# Reading a Nanobody Interface on a Response Regulator

The binder in this study covers a patch of neighboring helix faces and loops on a response regulator from Dyadobacter psychrotolerans. The patch mixes greasy side chains with small polar ones and a few charges. The binder is a nanobody, a single antibody domain that makes contact mainly through its CDR loops. Structures and outcomes alike are computed here; nobody has measured binding.

Target: MNDTICILLAEDDEDDVFLFDHALRDSGLTYMLTVVTDGSEVISELSSDIPPDLLFLDINMPRLNGIECFTLVKSTSGLPKIPVIFLSTNTSLKVVKQVEDLGAQGFIMKPNSIDALNHILASVLEIDWTKRKKQDFLFYGRT

Starting design: EVQLVESGGGLVQAGGSLRLSCVASGISLSNEALAWYRQPPGNERDWVATIVKEYKLYADSVKGRFTVSRDNAKNTLYLQMNSLEPEDTATYYCWDVLGNIWGQGTLVTVSS

Co-folded model of the target and the binder:
Amino acid sequence: MNDTICILLAEDDEDDVFLFDHALRDSGLTYMLTVVTDGSEVISELSSDIPPDLLFLDINMPRLNGIECFTLVKSTSGLPKIPVIFLSTNTSLKVVKQVEDLGAQGFIMKPNSIDALNHILASVLEIDWTKRKKQDFLFYGRT
Amino acid sequence: EVQLVESGGGLVQAGGSLRLSCVASGISLSNEALAWYRQPPGNERDWVATIVKEYKLYADSVKGRFTVSRDNAKNTLYLQMNSLEPEDTATYYCWDVLGNIWGQGTLVTVSS
């Protein structure tokens, strides 16, 4: 029985990392969290001896942003094919559609409120993303 | 009318070199994630190389022999292929990853 989920979070904002870590601690999951702050580090983690089961990928990062990182991952053979869920504060619906069509599993529109972000993360973390089934793609704060 | 057009393929002896080009029209290749794939006769399409900004990745089978690059002024993606081997024989395609646009392909034949 595999109880531990290995989660990679690519996020350079310390406050968002703190909120994500807090949501994981409250989720009841047995997990390992690895955090990277640059899209280029994502490739290294996917190539490691113990690759993650799940990637949460922020768009706004230095050097290699989340979109660029995702396109590199999707164009490259030999990397593990794991679910990718995006996080972003401001992204056009055209880009959202493009990453969905390219095979991302979900997209979190980060709200302005800490409470709203916590509620979105709690509901997203209740989903077993490692099972391949249809889910809503876009996650956002109500009103 | 977005198009990618590959060229530069041909017949070459083992150990030889070729440079493939992929010219884009209808889009700018600046800041695009771009890849080369190849399809050997009777086989599935295999990844060769990808370029995003300054980051370049290569399949193990071509690492050290092939170089991907681009010229934004000419709106052209390149694949420099050195030390070619018969198993490099394939139709080579360029791919604009996010736009999901493929070229028509250019045939490379490497004779022993």

Residues are numbered sequentially along each chain, not by an antibody scheme. On the target, Leu64, Glu68, Thr71, Leu72 and Ser75 form the center of the patch. On the binder, CDR2 lies over Leu64, Glu68 and Leu72, while CDR3 reaches Thr71, Ser75, Gln98 and Leu102. Each round changes the best design so far and is compared with it.

## Round 1: Leu98Val

Problem: Binder Leu98, in CDR3, packs against target Thr71 and Gln98. The change is Leu98Val. How does a shorter greasy side chain fare here?

Solution: The change is strongly disfavored by the calculation, so the starting design stays. The model finds no placement it trusts, which leaves no new contacts to read. Valine is smaller than leucine and may fill this spot less well.

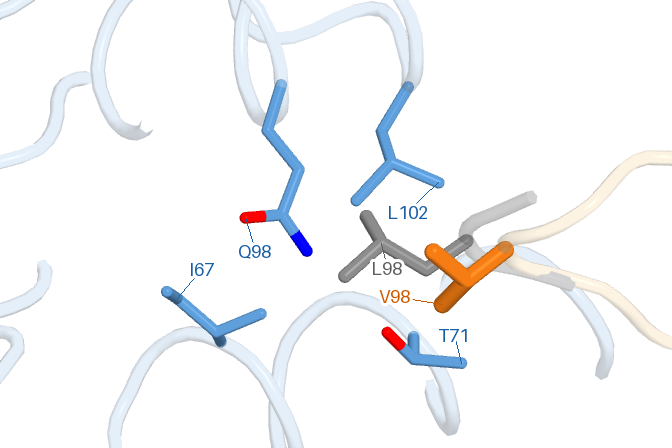
Close-up of Leu98Val near target Ile67, Thr71, Gln98 and Leu102, with the old side chain gray, the new one orange and the target's residues blue. Here and below, any dashes link polar atoms that lie close in one sampled model; the description keeps to bonds found in a majority of the models.

## Round 2: Ala33Gln, Val52Leu, Lys56Ile

Problem: Three changes come together. Ala33 in CDR1 packs on target Thr71, Val52 in CDR2 packs on Leu64, Glu68 and Leu72, and Lys56 in CDR2 has no steady partner. What does the set do?

Solution: It ranks far lower, and the starting design is kept. No reliable pose emerges, so the three effects cannot be separated. One possible factor is that glutamine is much larger and more polar than the alanine it replaces.

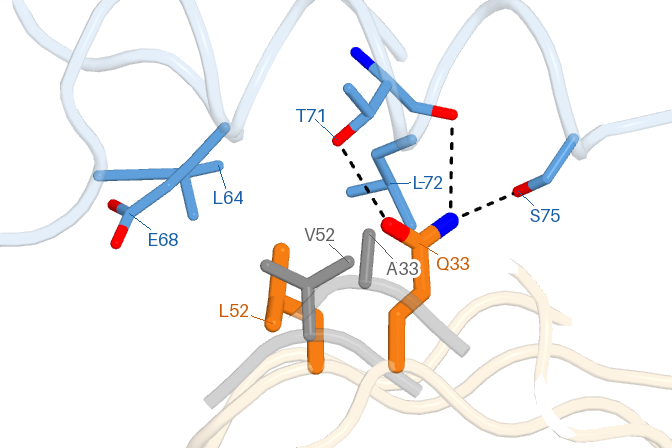
Close-up of Val52Leu and Ala33Gln, with target Leu64, Glu68, Thr71, Leu72 and Ser75.

## Round 3: Val97Leu

Problem: Val97, in CDR3, packs against target Thr71, Ser75 and Leu102. The change is Val97Leu. Is there room for a larger greasy side chain?

Solution: The change is predicted to be highly deleterious and is not carried forward. The binder's position becomes uncertain in the model. Leucine's extra bulk may not fit where valine sits.

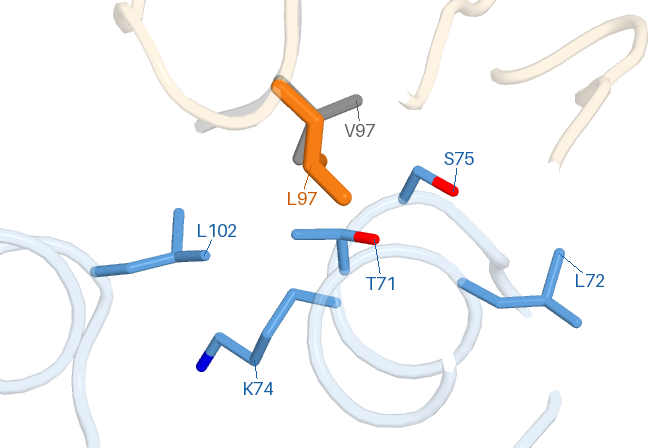
Close-up of Val97Leu laid onto the earlier design's pose, with target Thr71, Leu72, Lys74, Ser75 and Leu102.

## Round 4: Val52Leu

Problem: Val52 touches target Leu64, Glu68 and Leu72 from CDR2. Here Val52Leu is made alone. What does it do without companions?

Solution: It ranks far higher and becomes the best design so far. Leu52 packs on the same three residues. Nearby, binder Tyr37 now packs on Ser75, while Trp47 gives up its packing on Ser77. Leucine's larger greasy surface probably suits Leu64 and Leu72, though the contacts alone do not account for so large a gain.

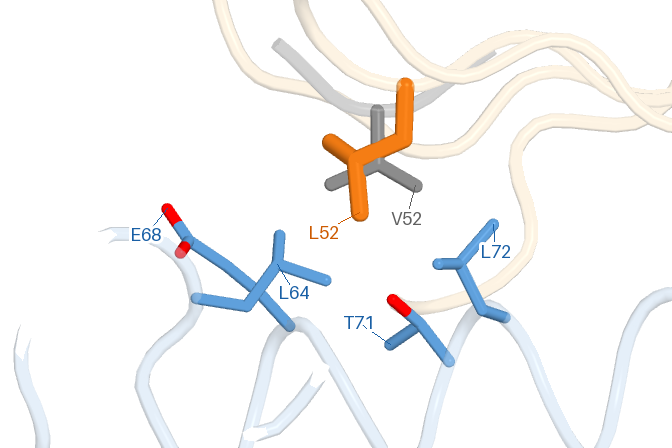
Close-up of Val52Leu beside target Leu64, Glu68, Thr71 and Leu72.

## Round 5: Leu52Ile, Tyr55Lys, Leu98Phe

Problem: Leu52 packs on target Leu64, Glu68 and Leu72. Tyr55, in CDR2, packs on Ser40 and Leu64 and hydrogen-bonds to Arg63. Leu98 packs on Ile67, Thr71 and Gln98. All three change at once. What follows?

Solution: The calculation disfavors the trio by a wide margin, and Leu52, Tyr55 and Leu98 all stay. The predicted complex is too uncertain to show new contacts. Lysine at 55 would bring a positive charge near the target's positive Arg63, which may contribute, but no single change can be blamed.

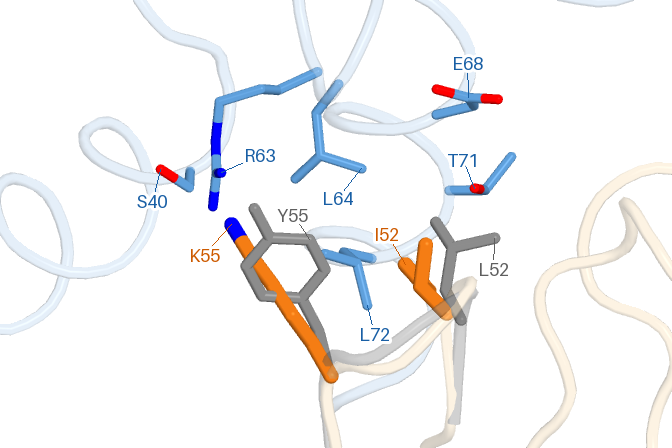
Close-up of Leu52Ile and Tyr55Lys laid onto the earlier design's pose, with target Ser40, Arg63, Leu64, Glu68, Thr71 and Leu72.

## Round 6: Glu54Arg, Tyr55Arg, Trp95Tyr

Problem: Glu54, in CDR2, forms a salt bridge with target Arg63. Tyr55 hydrogen-bonds to the same arginine and packs on Ser40 and Leu64, while Trp95 in CDR3 packs on Ser75. What happens when two arginines and a tyrosine replace them?

Solution: This version ranks far lower, and the best design so far is unchanged. The model commits to no binding pose. Glu54Arg turns an attraction to Arg63 into a likely repulsion, a plausible part of the loss, although the three changes remain entangled.

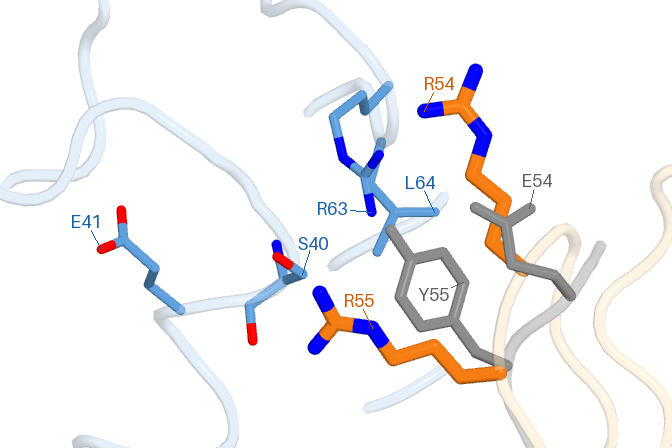
Close-up of Tyr55Arg and Glu54Arg laid onto the earlier design's pose, with target Ser40, Glu41, Arg63 and Leu64.

## Round 7: Glu32Arg, Leu34Ile, Tyr55Val

Problem: Glu32 and Leu34, both in CDR1, have no steady contact with the target. Tyr55 packs on Ser40 and Leu64 and hydrogen-bonds to Arg63. How does the combination score?

Solution: It is predicted to be beneficial, by a clear but not large margin, and all three changes are carried forward with Leu52. Arg32 and Ile34 still make no steady contact. Val55 leaves tyrosine's partners and packs on target Leu72, while Trp47 loses its hydrogen bond to the backbone of Ser75. A small greasy residue against Leu72 may help, but the credit cannot be divided.

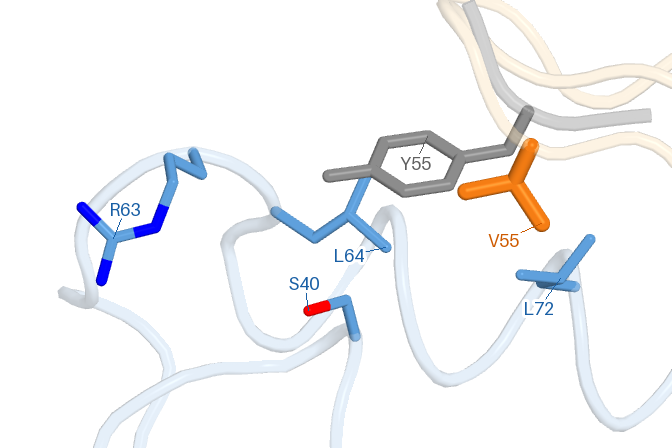
Close-up of Tyr55Val with target Ser40, Arg63, Leu64 and Leu72.

## Round 8: Ala33Phe, Thr50Ile, Lys53Arg

Problem: Ala33 packs on target Thr71. Thr50, in CDR2, packs on Leu72 and Ser75 and hydrogen-bonds to Ser75. Lys53, also in CDR2, hydrogen-bonds to the backbone of Arg63 and forms a salt bridge with Glu68. What do three larger side chains do?

Solution: Together they are predicted to be strongly deleterious, and none is kept. The pose cannot be trusted. Isoleucine's side chain cannot hydrogen-bond to Ser75 as threonine does, which may be one cost among several.

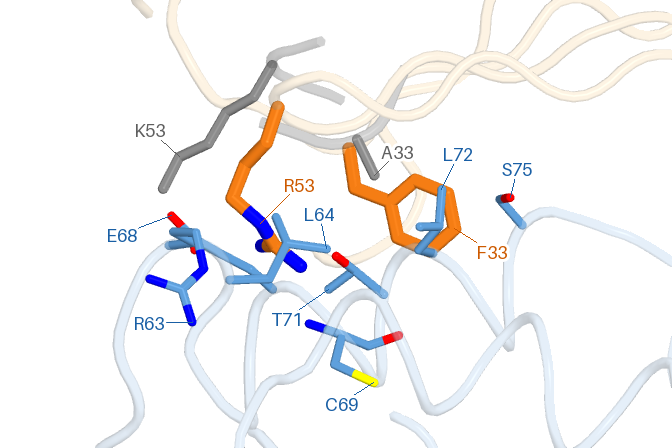
Close-up of Lys53Arg and Ala33Phe laid onto the earlier design's pose, with target Arg63, Leu64, Glu68, Cys69, Thr71, Leu72 and Ser75.

## Round 9: Val55Ile, Leu57Ser, Leu98Ser

Problem: Val55 packs on target Leu72, Leu57 in CDR2 on Ile43 and Leu72, and Leu98 on Thr71 and Gln98. How does the interface respond to this set?

Solution: The set ranks far lower, so all three residues stay as they were. Ile55 and Ser57 keep only light contact with Leu72, and Ser98 only grazes Thr71 and Leu102. Trp47 regains its hydrogen bond to the backbone of Ser75 and packs on Ser77, but Leu52 loses Leu72 and Trp95 loses Ser75. Replacing two leucines with small, polar serines probably costs greasy contact.

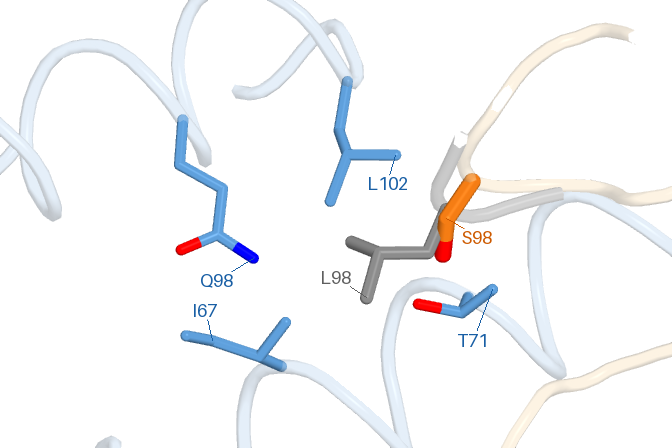
Close-up of Leu98Ser with target Ile67, Thr71, Gln98 and Leu102.

## Round 10: Leu52Tyr

Problem: Leu52 packs on target Leu64, Glu68 and Leu72. The change is Leu52Tyr. Can an aromatic side chain take over?

Solution: The calculation strongly disfavors it, and Leu52 remains. Tyr52 packs on Glu68, Thr71 and Leu72 but not Leu64. Tyr37 gains a hydrogen bond to the backbone of Ser77, Lys53 packs on Glu68, and Leu98 packs on Leu102. In exchange, Ala33 loses Thr71, Thr50 loses Leu72, and Lys53 loses its hydrogen bond to the backbone of Arg63. The bulkier ring may be disturbing its neighbors.

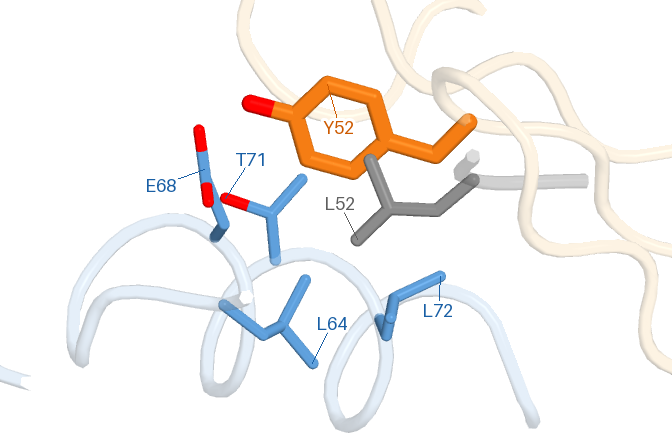
Close-up of Leu52Tyr with target Leu64, Glu68, Thr71 and Leu72.

## Round 11: Leu52Arg

Problem: The same Leu52, with the same three target partners, now becomes arginine. Does the nearby negative charge of Glu68 make this workable?

Solution: Leu52Arg is predicted to be highly deleterious, and the best design so far stands. No dependable pose appears. A charged side chain probably sits poorly beside Leu64 and Leu72, whatever Glu68 offers.

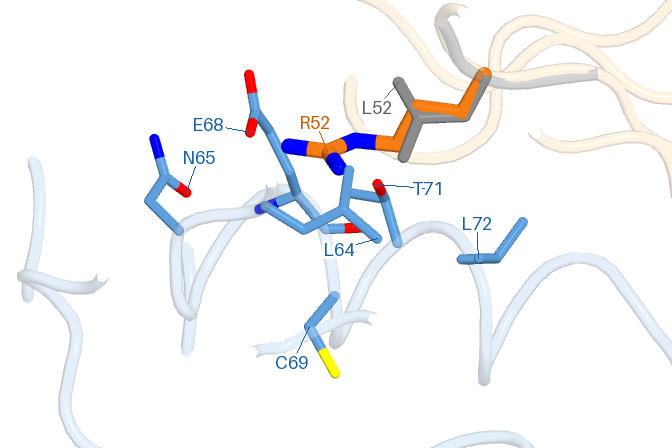
Close-up of Leu52Arg laid onto the earlier design's pose, with target Leu64, Asn65, Glu68, Cys69, Thr71 and Leu72.

## Round 12: Ala33Ser, Gly99Leu, Asn100Asp

Problem: Ala33 packs on target Thr71, while Gly99 and Asn100, in CDR3, have no steady contact. What do these changes do together?

Solution: They rank far lower and are dropped. Ser33 still packs on Thr71 and adds hydrogen bonds to that residue's backbone and to Ser75. Leu99 and Asp100 touch nothing steadily. Thr50 stops packing on Ser75 and shifts its hydrogen bond from there to Thr76, and Val97 packs on Lys74. These contacts do not explain so large a loss.

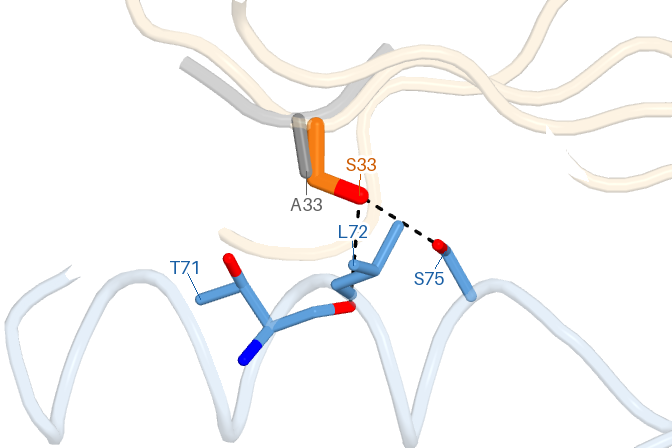
Close-up of Ala33Ser with target Thr71, Leu72 and Ser75.

## Round 13: Thr50Asn

Problem: Thr50 packs on target Leu72 and Ser75 and hydrogen-bonds to Ser75. The change is Thr50Asn. Is a more polar side chain a fair trade?

Solution: It ranks lower, plainly though not drastically, and Thr50 is retained. Asn50 hydrogen-bonds to Ser75, to that residue's backbone and to Thr76, but its packing is gone. Trp47 also hydrogen-bonds to the backbone of Ser75 and packs on Ser77, and Lys53 packs on Leu64. The added polar contacts apparently do not repay the lost packing.

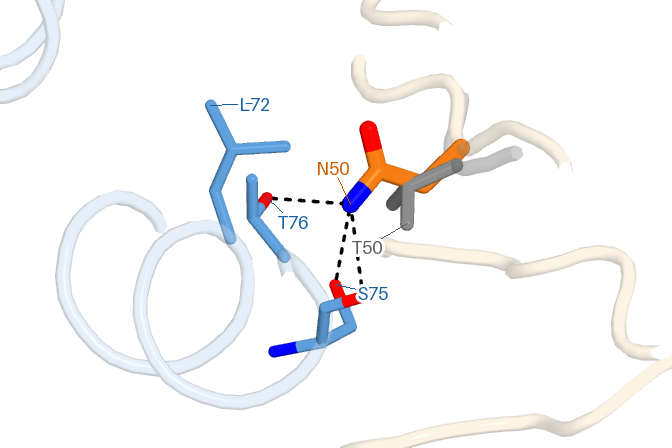
Close-up of Thr50Asn with target Leu72, Ser75 and Thr76.

## Round 14: Ala33Leu, Lys53His, Trp95Gln

Problem: Ala33 packs on target Thr71. Lys53 hydrogen-bonds to the backbone of Arg63 and pairs with Glu68. Trp95 packs on Ser75. How does changing all three rank?

Solution: Far lower, so the previous residues stay. The model gives no trustworthy arrangement. Histidine is less reliably charged than lysine, so the pairing with Glu68 may weaken, but the other two changes could matter as much.

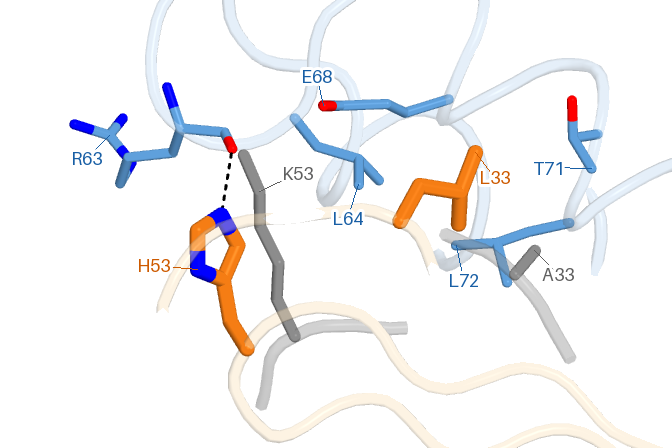
Close-up of Lys53His and Ala33Leu with target Arg63, Leu64, Glu68, Thr71 and Leu72.

## Round 15: Leu52Phe

Problem: Leu52 packs on target Leu64, Glu68 and Leu72. Phenylalanine is greasy too, but larger and aromatic. Does Leu52Phe suit the site?

Solution: It is strongly disfavored by the calculation, and Leu52 is kept. Phe52 packs on Glu68 and Leu72 but loses Leu64. Around it, Thr50 loses Leu72 and Leu98 loses Thr71. The ring's size is a likely cause.

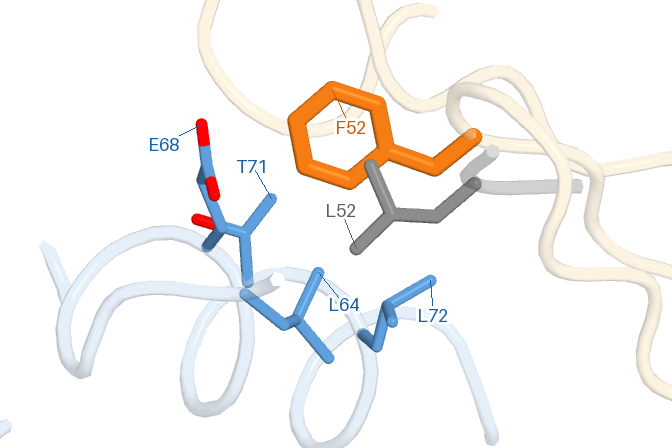
Close-up of Leu52Phe with target Leu64, Glu68, Thr71 and Leu72.

## Round 16: Lys53Asn, Val55Met, Trp95Ser

Problem: Lys53 hydrogen-bonds to the backbone of target Arg63 and pairs with Glu68, Val55 packs on Leu72, and Trp95 packs on Ser75. What does this triple change do?

Solution: It is predicted to be severely deleterious and is not adopted. The modeled pose is unreliable. Asparagine has no charge to pair with Glu68, which may explain part of the drop.

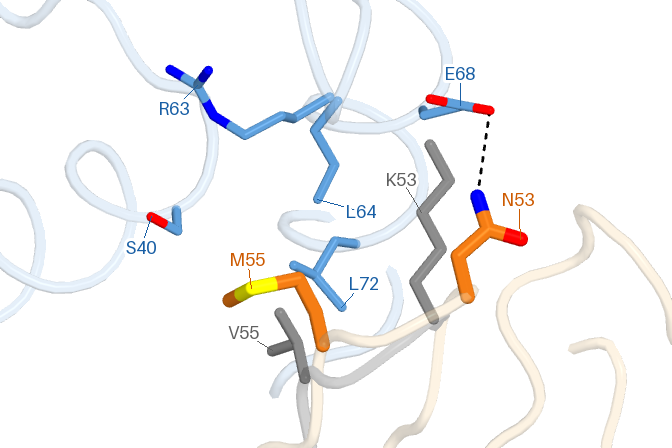
Close-up of Val55Met and Lys53Asn with target Ser40, Arg63, Leu64, Glu68 and Leu72.

## Round 17: Val55Asp

Problem: Val55 packs on target Leu72. The change is Val55Asp, made alone. Can a negative charge stand here?

Solution: The change ranks far lower, and Val55 stays. Once more the model offers no confident placement. A charged aspartate is probably a poor partner for greasy Leu72.

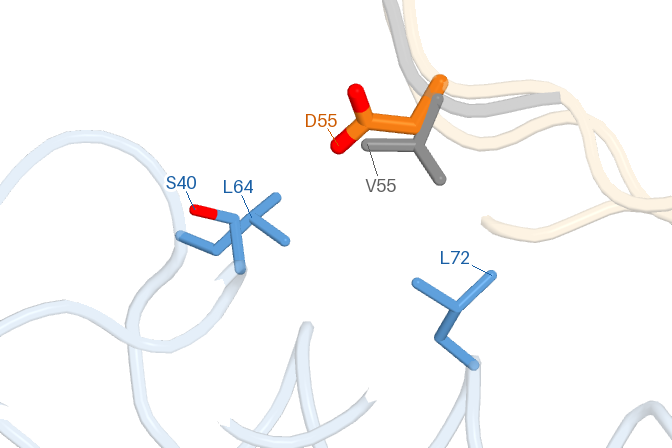
Close-up of Val55Asp laid onto the earlier design's pose, with target Ser40, Leu64 and Leu72.

## What this target wants from a binder

The overall best design carries Val52Leu, Glu32Arg, Leu34Ile and Tyr55Val, and is predicted to be far better than the start.

Final design: EVQLVESGGGLVQAGGSLRLSCVASGISLSNRAIAWYRQPPGNERDWVATILKEVKLYADSVKGRFTVSRDNAKNTLYLQMNSLEPEDTATYYCWDVLGNIWGQGTLVTVSS

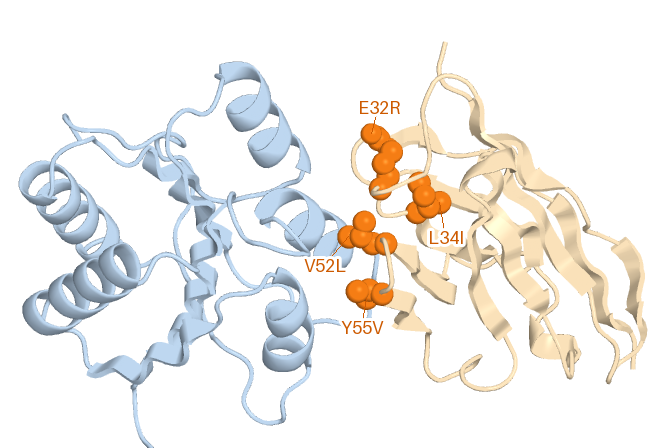
The whole final complex, with the target pale blue, the binder pale orange and the side chains that differ from the start shown as orange spheres.

The clearest lesson is at binder position 52, over target Leu64, Glu68 and Leu72. The predictions favor leucine there: valine ranks lower, as do tyrosine, phenylalanine and arginine, each tested alone. Isoleucine also failed, but only in company.

CDR3 looks equally exacting. The predictions favor valine at 97 and leucine at 98, since exchanging either for the other's residue type ranks far lower. At position 50, threonine's mix of packing and hydrogen bonding is preferred to asparagine's purely polar contacts.

At position 55, a small greasy residue facing Leu72 is a reasonable choice, and aspartate is best avoided. Valine's own benefit is less certain, because it arrived with two other changes.

Other positions carry softer advice, because their changes were never tested alone. Keeping Ala33 by Thr71, Lys53 by Glu68 and the backbone of Arg63, Leu57 by Ile43 and Leu72, and Trp95 by Ser75 is the cautious course. Overall, the predictions favor closely sized greasy side chains over the leucines, a positive charge by Glu68, and no added bulk or charge at the center. Extra hydrogen bonds alone are no guarantee of a higher rank.